Q: The target is the N-terminal domain of pig insulin-like growth factor-binding protein 2.

Target sequence: VLFRCPPCTPESLAACRPPPAAPPSAGAGPAGDSRAPCELVREPGCGCCSVCARLEGERCGVYTPRCAQGLRCYPHPGSELPLQALVLGEGTCEKR

Starting minibinder: SSLYEFLFTVTVRVRAGEPVGTSRIYRRRDRNGREYEVLALVDEDANGRRRLVLVVYDAEEKSLLNVFIAYYDGDQLITFDVPRRLQ

Computed backbone of the complex, before any changes:
Amino acid sequence: VLFRCPPCTPESLAACRPPPAAPPSAGAGPAGDSRAPCELVREPGCGCCSVCARLEGERCGVYTPRCAQGLRCYPHPGSELPLQALVLGEGTCEKR
Amino acid sequence: SSLYEFLFTVTVRVRAGEPVGTSRIYRRRDRNGREYEVLALVDEDANGRRRLVLVVYDAEEKSLLNVFIAYYDGDQLITFDVPRRLQ
Repeated sequence: VLFRCPPCTPESLAACRPPPAAPPSAGAGPAGDSRAPCELVREPGCGCCSVCARLEGERCGVYTPRCAQGLRCYPHPGSELPLQALVLGEGTCEKR
Repeated sequence: SSLYEFLFTVTVRVRAGEPVGTSRIYRRRDRNGREYEVLALVDEDANGRRRLVLVVYDAEEKSLLNVFIAYYDGDQLITFDVPRRLQ
């Protein structure tokens, strides 16, 4: 990989808010109340906090949460500049 | 030769209708021959803090691979090192 983020400190981790519940339109998992309601991924960039992953069919891009495991963020096919589309959040999480 | 090959400079909009500045796209191959493009851009977060955003794009799969964001402290940027290859 090209780059490595600075390590998270206990102070930066302590400043994280608890992740929100699953997105409003997503169904809760079948698990009881002892598990997170969504798949947790690290926030974009070098942030230290966890957020809910984007699910199959949901929008994604450079500044959005990462797609859930097994998915990748594909820029929408109408863009002449795929990287610009991703910067604008014009991608969709899909299976590889 | 270099591990990075500069491809070109492109203007990328983060907000609709307004370019963020000059961006550079680099091509790199890993040891398996897989090709990546890296977009380097500088923008500001919602609080006005300047940051470097590195977008790693898998040119073969045509998908977003990773994003790195580092903030400036005055004139200095946190430097990212290329991780040592795992054994």

A: All structures and changes in binding discussed here come from computation, not measurement.

Q: What happens with S63W and P83D together in the binder?

A: Predicted affinity stays about level, so neither is kept. Binder Ser63 rests against target Tyr74, and tryptophan also reaches target Arg72. Aspartate loses proline's faint contact with target Phe3. The binder shifts, trading contacts for no net benefit.

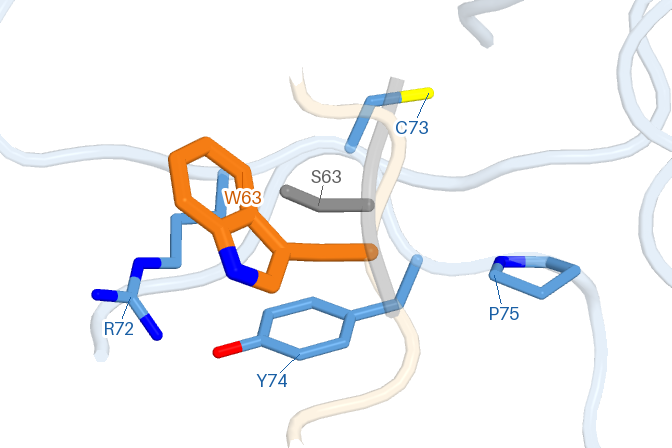
S63W beside target Arg72, Cys73, Tyr74 and Pro75, with the old side chain gray, the new one orange and target residues blue. In every panel, a dashed line is a polar contact in that particular model; the text follows the consensus of the predictions, so the two can differ.

Q: What about F80V?

A: The modelled interaction probably gets weaker. Phe80, on the binder's sixth strand, lies against target Phe3, Pro6 and Cys46, whereas valine holds no steady contact. It is presumably too short to reach this nonpolar patch, and the parent sequence stands.

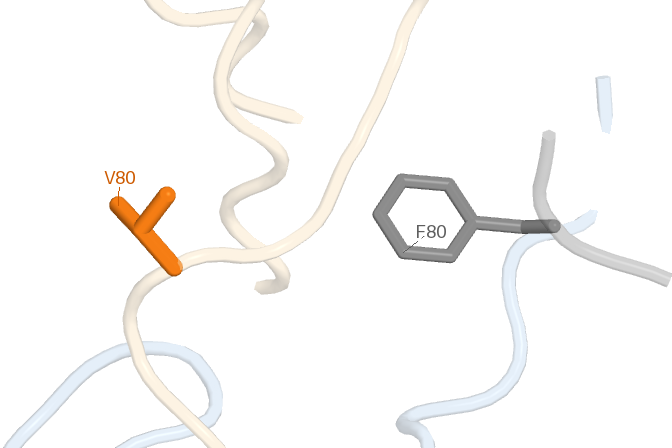
F80V, with the old binder laid onto the new pose.

Q: And V82I, on the same strand?

A: The calculation is essentially indifferent, and valine stays. Neither side chain makes lasting contact with the target, so the extra carbon seems to have nothing to pack against.

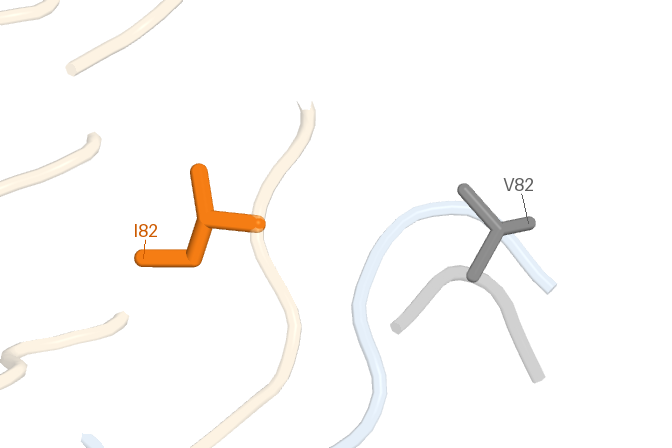
V82I, with the earlier binder superimposed on the new pose.

Q: How does a design with Y4E and V12A fare?

A: It gives a probable predicted loss and is set aside. On the binder's first strand, Tyr4 grazes target Leu2 and Phe3, while Val12 meets target Val87. Neither replacement keeps those contacts, and the pose moves. Lost hydrophobic packing may be the cause, but either edit could be responsible.

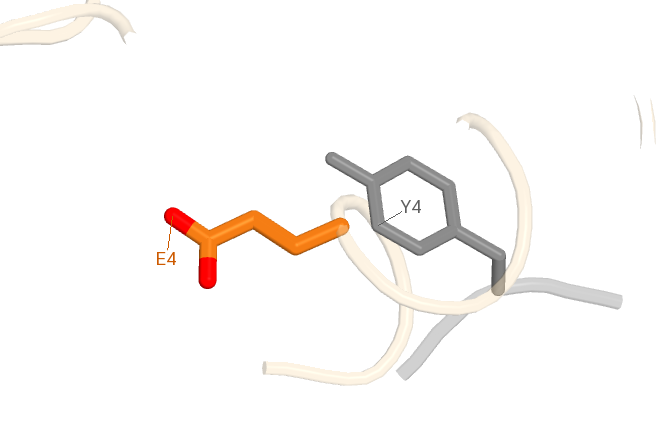
Y4E, with the old binder overlaid on the new pose.

Q: What if V55L is paired with V82I?

A: Predicted affinity decreases sharply, so the pair is dropped. V82I was neutral alone and still makes no steady contact, which points to V55L. Binder Val55, on the fourth strand, sits against target Val62 and Leu83. Leucine touches the same residues, but the binder shifts, suggesting a snug site that suits the smaller, beta-branched valine.

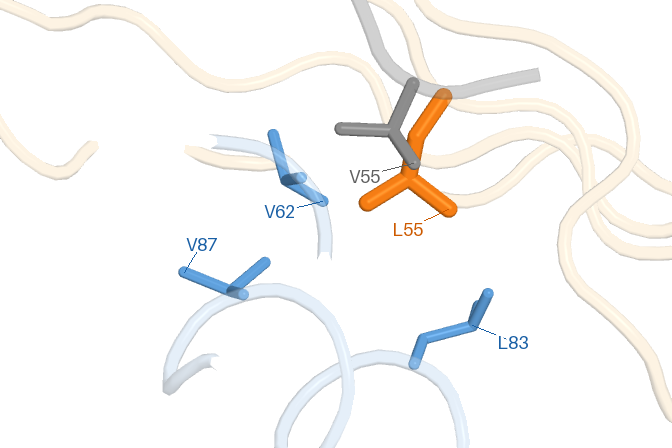
V55L with target Val62, Leu83 and Val87.

Q: What does R13V do?

A: It is disfavored by the calculation, and arginine remains. Both side chains only brush target Gln84, Val87 and Leu88 from the first strand. Some contacts change elsewhere, but the local ones do not explain the result.

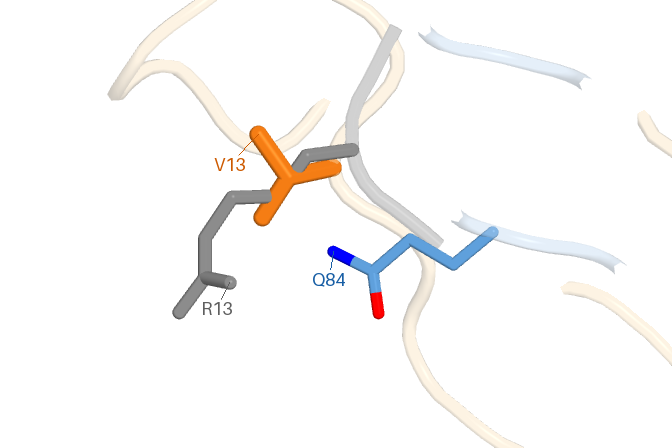
R13V near target Gln84.

Q: How about F80Y?

A: Predicted binding is about unchanged, so the parent sequence keeps Phe80. Tyrosine retains the contact with target Pro6, exchanges target Phe3 and Cys46 for Cys5 and Pro7, and forms a backbone hydrogen bond with target Arg4. Set beside the valine result, this suggests that either aromatic ring can serve here.

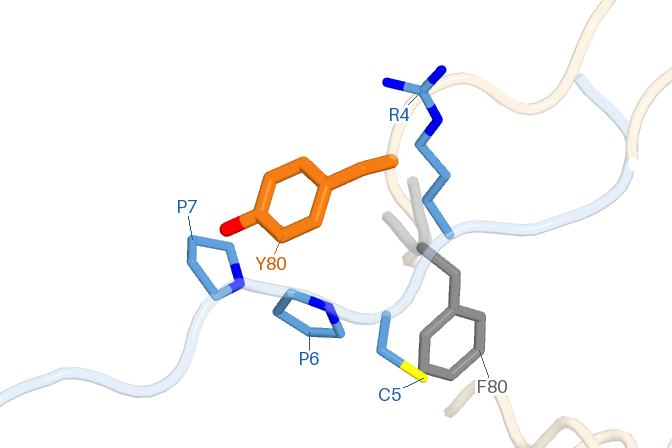
F80Y with target Arg4, Cys5, Pro6 and Pro7, the old binder laid onto the new pose.

Q: What comes of L41W?

A: The modelled interaction gets weaker, and the edit is discarded. Leu41, on the binder's third strand, touches target Val87. Tryptophan adds packing with target Val62 and Tyr63 and a hydrogen bond to that tyrosine. However, the pose shifts and binder Ile25 leaves target Leu83, so accommodating the large ring may cost more than it brings.

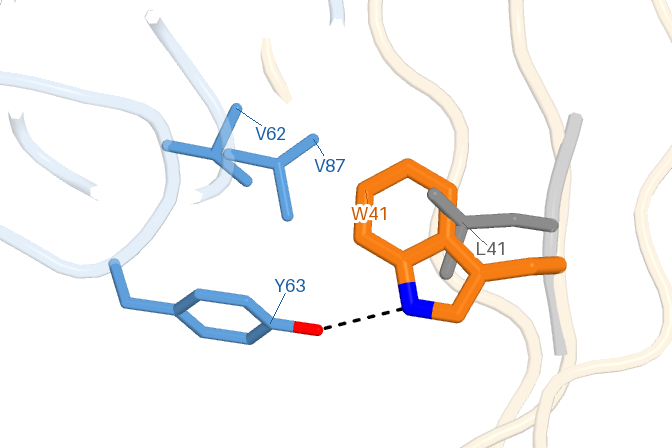
L41W among target Val62, Tyr63 and Val87.

Q: And V67S?

A: There is no clear predicted gain or loss, so valine stays. Binder Val67, on the fifth strand, packs against target Val62, while serine only skims target Pro44, Gly45 and Val62. New contacts with target Val1 and Phe3 in the shifted pose may compensate.

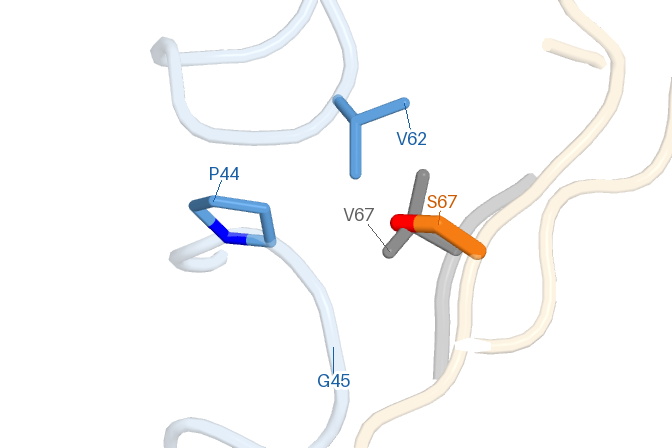
V67S beside target Pro44, Gly45 and Val62.

Q: What is the effect of P83L?

A: Predicted affinity increases slightly, and this design becomes the parent sequence. Binder Pro83 makes only glancing contact with target Phe3, and leucine has no steady partner, so contacts do not explain the gain. Removing proline's backbone constraint might let the sixth strand settle differently.

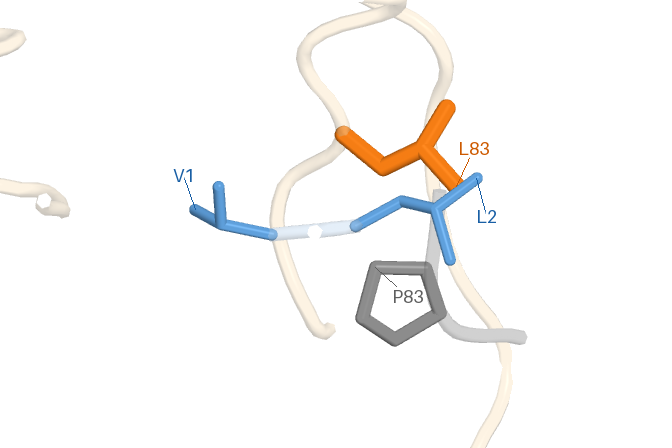
P83L with target Val1 and Leu2, the old binder superimposed on the new pose.

Q: How does L39W do on that background?

A: The modelled interaction is about as strong as before, and the edit is not carried forward. Binder Leu39, on the third strand, contacts target Leu83, and tryptophan extends to target Gln84 and Val87 as well. There appears to be room for the ring, but no reward for it.

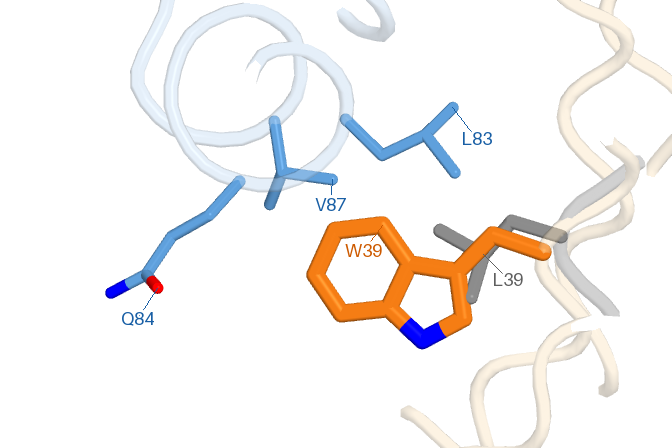
L39W against target Leu83, Gln84 and Val87.

Q: What about L65V with L83R?

A: The pair brings a predicted gain, and both edits enter the parent sequence. Neither binder position has a steady target contact before or after, though binder Leu77 gains a backbone hydrogen bond with target Val1. Valine generally suits strands and arginine suits exposed surfaces, but neither edit can be credited alone.

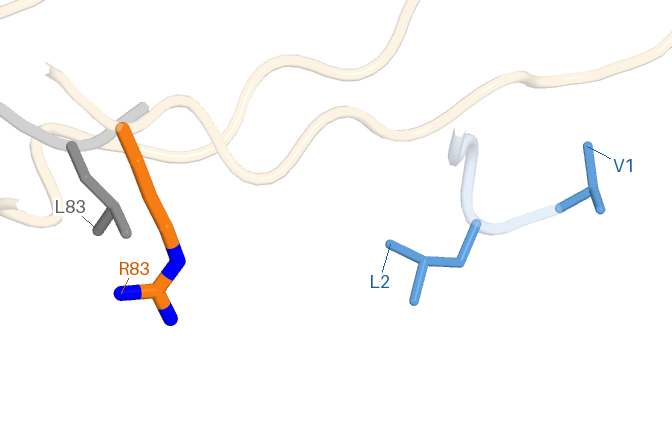
L83R with target Val1 and Leu2.

Q: What happens with I69F?

A: The modelled interaction gets stronger, making this the new parent sequence. On the binder's fifth strand, Ile69 lies against target Gly45. Phenylalanine keeps that contact and reaches target Tyr63, plausibly because a flat ring can cover glycine's exposed backbone while meeting another aromatic. Elsewhere, binder Arg51 gains a hydrogen bond to the backbone of target Gly45, and binder Glu61 gains one to target Tyr74.

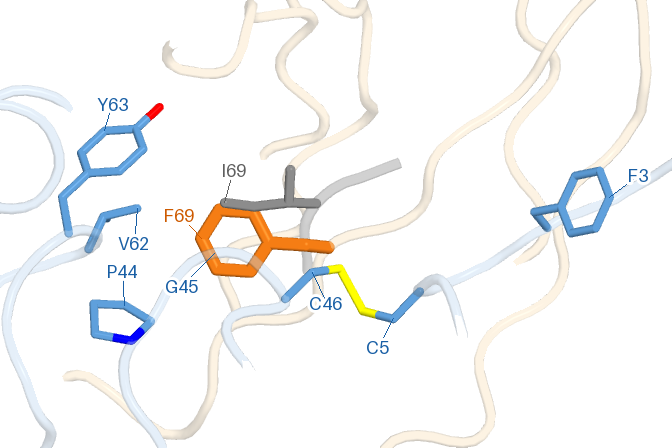
I69F with target Phe3, Cys5, Pro44, Gly45, Cys46, Val62 and Tyr63.

Q: And V55F?

A: It is strongly disfavored by the calculation, so valine is retained. No reliable bound arrangement emerges, leaving no new contacts to compare. As with leucine, the likely problem is too much bulk where valine fits against target Val62 and Leu83.

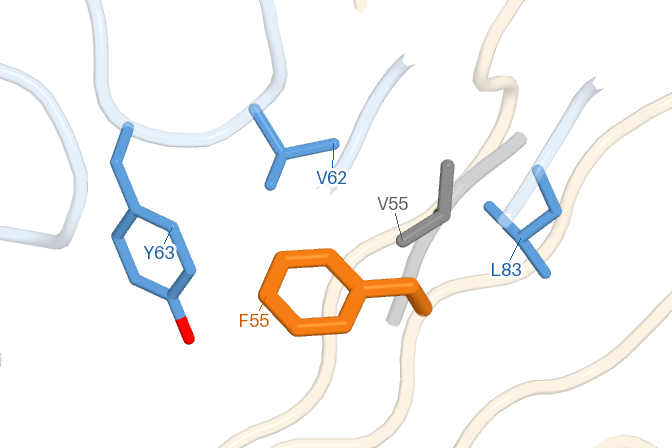
V55F with target Val62, Tyr63 and Leu83.

Q: How does Y71E fare?

A: Predicted affinity decreases, and the parent sequence is unchanged. Tyr71, in a binder loop, rests on target Pro6 and Cys46 and shares a backbone hydrogen bond with target Arg4. Glutamate keeps the packing partners but loses that bond, and the hydrogen bonds gained with I69F also disappear. A charged side chain probably suits this nonpolar patch less well than a ring.

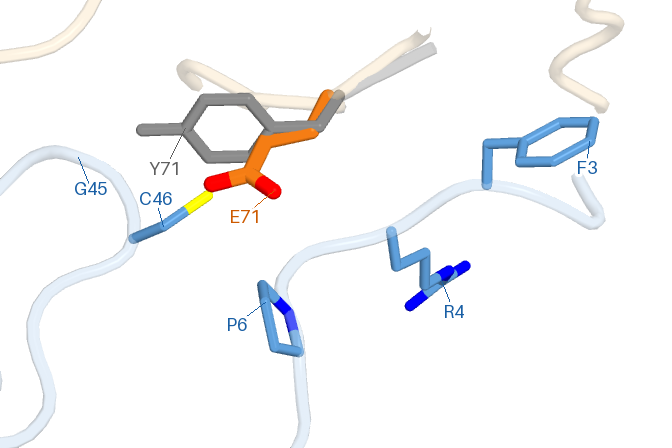
Y71E near target Phe3, Arg4, Pro6, Gly45 and Cys46.

Q: What do F69W and Q76E do together?

A: The result is a predicted loss, so neither is adopted. Tryptophan keeps phenylalanine's contacts with target Gly45 and Tyr63 and adds target Pro44. Glutamate gives up binder Gln76's light touch on target Val1 and Leu2. Binder Tyr71 also leaves target Pro6 and Cys46, and binder Arg51 loses its bond to target Gly45. The larger ring may displace its neighbors, but the edits' effects cannot be separated.

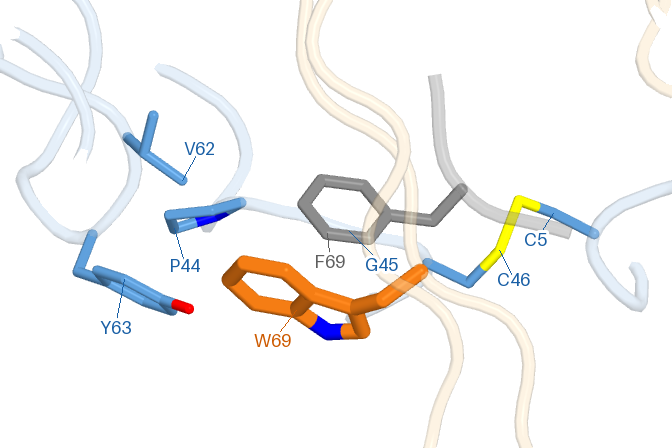
F69W with target Cys5, Pro44, Gly45, Cys46, Val62 and Tyr63.

Q: Which design comes out best overall?

A: The one carrying L65V, I69F and P83R, the last reached by way of leucine. It shows a large predicted gain over the start, and its interface is modelled with confidence.

Final sequence: SSLYEFLFTVTVRVRAGEPVGTSRIYRRRDRNGREYEVLALVDEDANGRRRLVLVVYDAEEKSLVNVFFAYYDGDQLITFDVRRRLQ

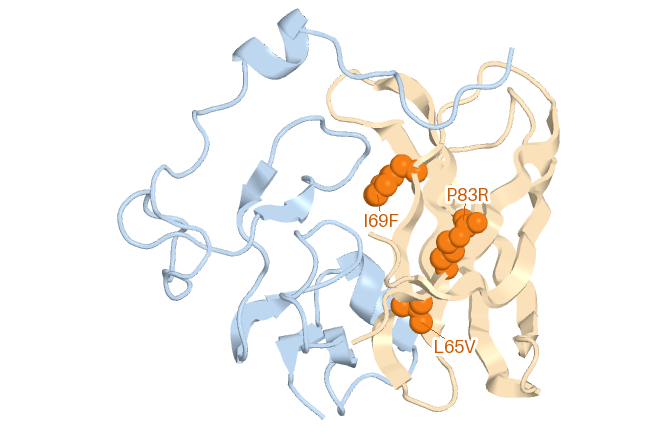
The whole final complex, with the target pale blue, the binder pale orange and side chains that differ from the start as orange spheres.

Q: What does this target want from a binder?

A: The predictions favor strands presenting closely fitted hydrophobic side chains. Binder Ile25, Leu39, Leu41, Val55 and Tyr57 cover the target helix around Leu83 and Val87, while binder Leu64 packs against target Leu86 and pairs its backbone with target Cys73. Aromatic rings are favored at binder position 69, as phenylalanine against target Gly45 and Tyr63, and at position 71, as tyrosine against target Pro6 and Cys46.

Polar contacts complete the modelled interface, though no edit tests these directly: binder Asp43 hydrogen-bonds to target Tyr63, binder Glu61 forms salt bridges with target Arg72 and Arg96, and binder Arg85 pairs with target Glu39. Binder Val65 and Arg83 are favored together despite having no steady target contact.

Above all, the calculation disfavors enlarging binder Val55. It also disfavors tryptophan at 41, valine at 13, glutamate at 71, and tryptophan at 69 combined with glutamate at 76. Touching more of the target is not enough: the predictions appear to reward added bulk only where it fits with the surrounding contacts.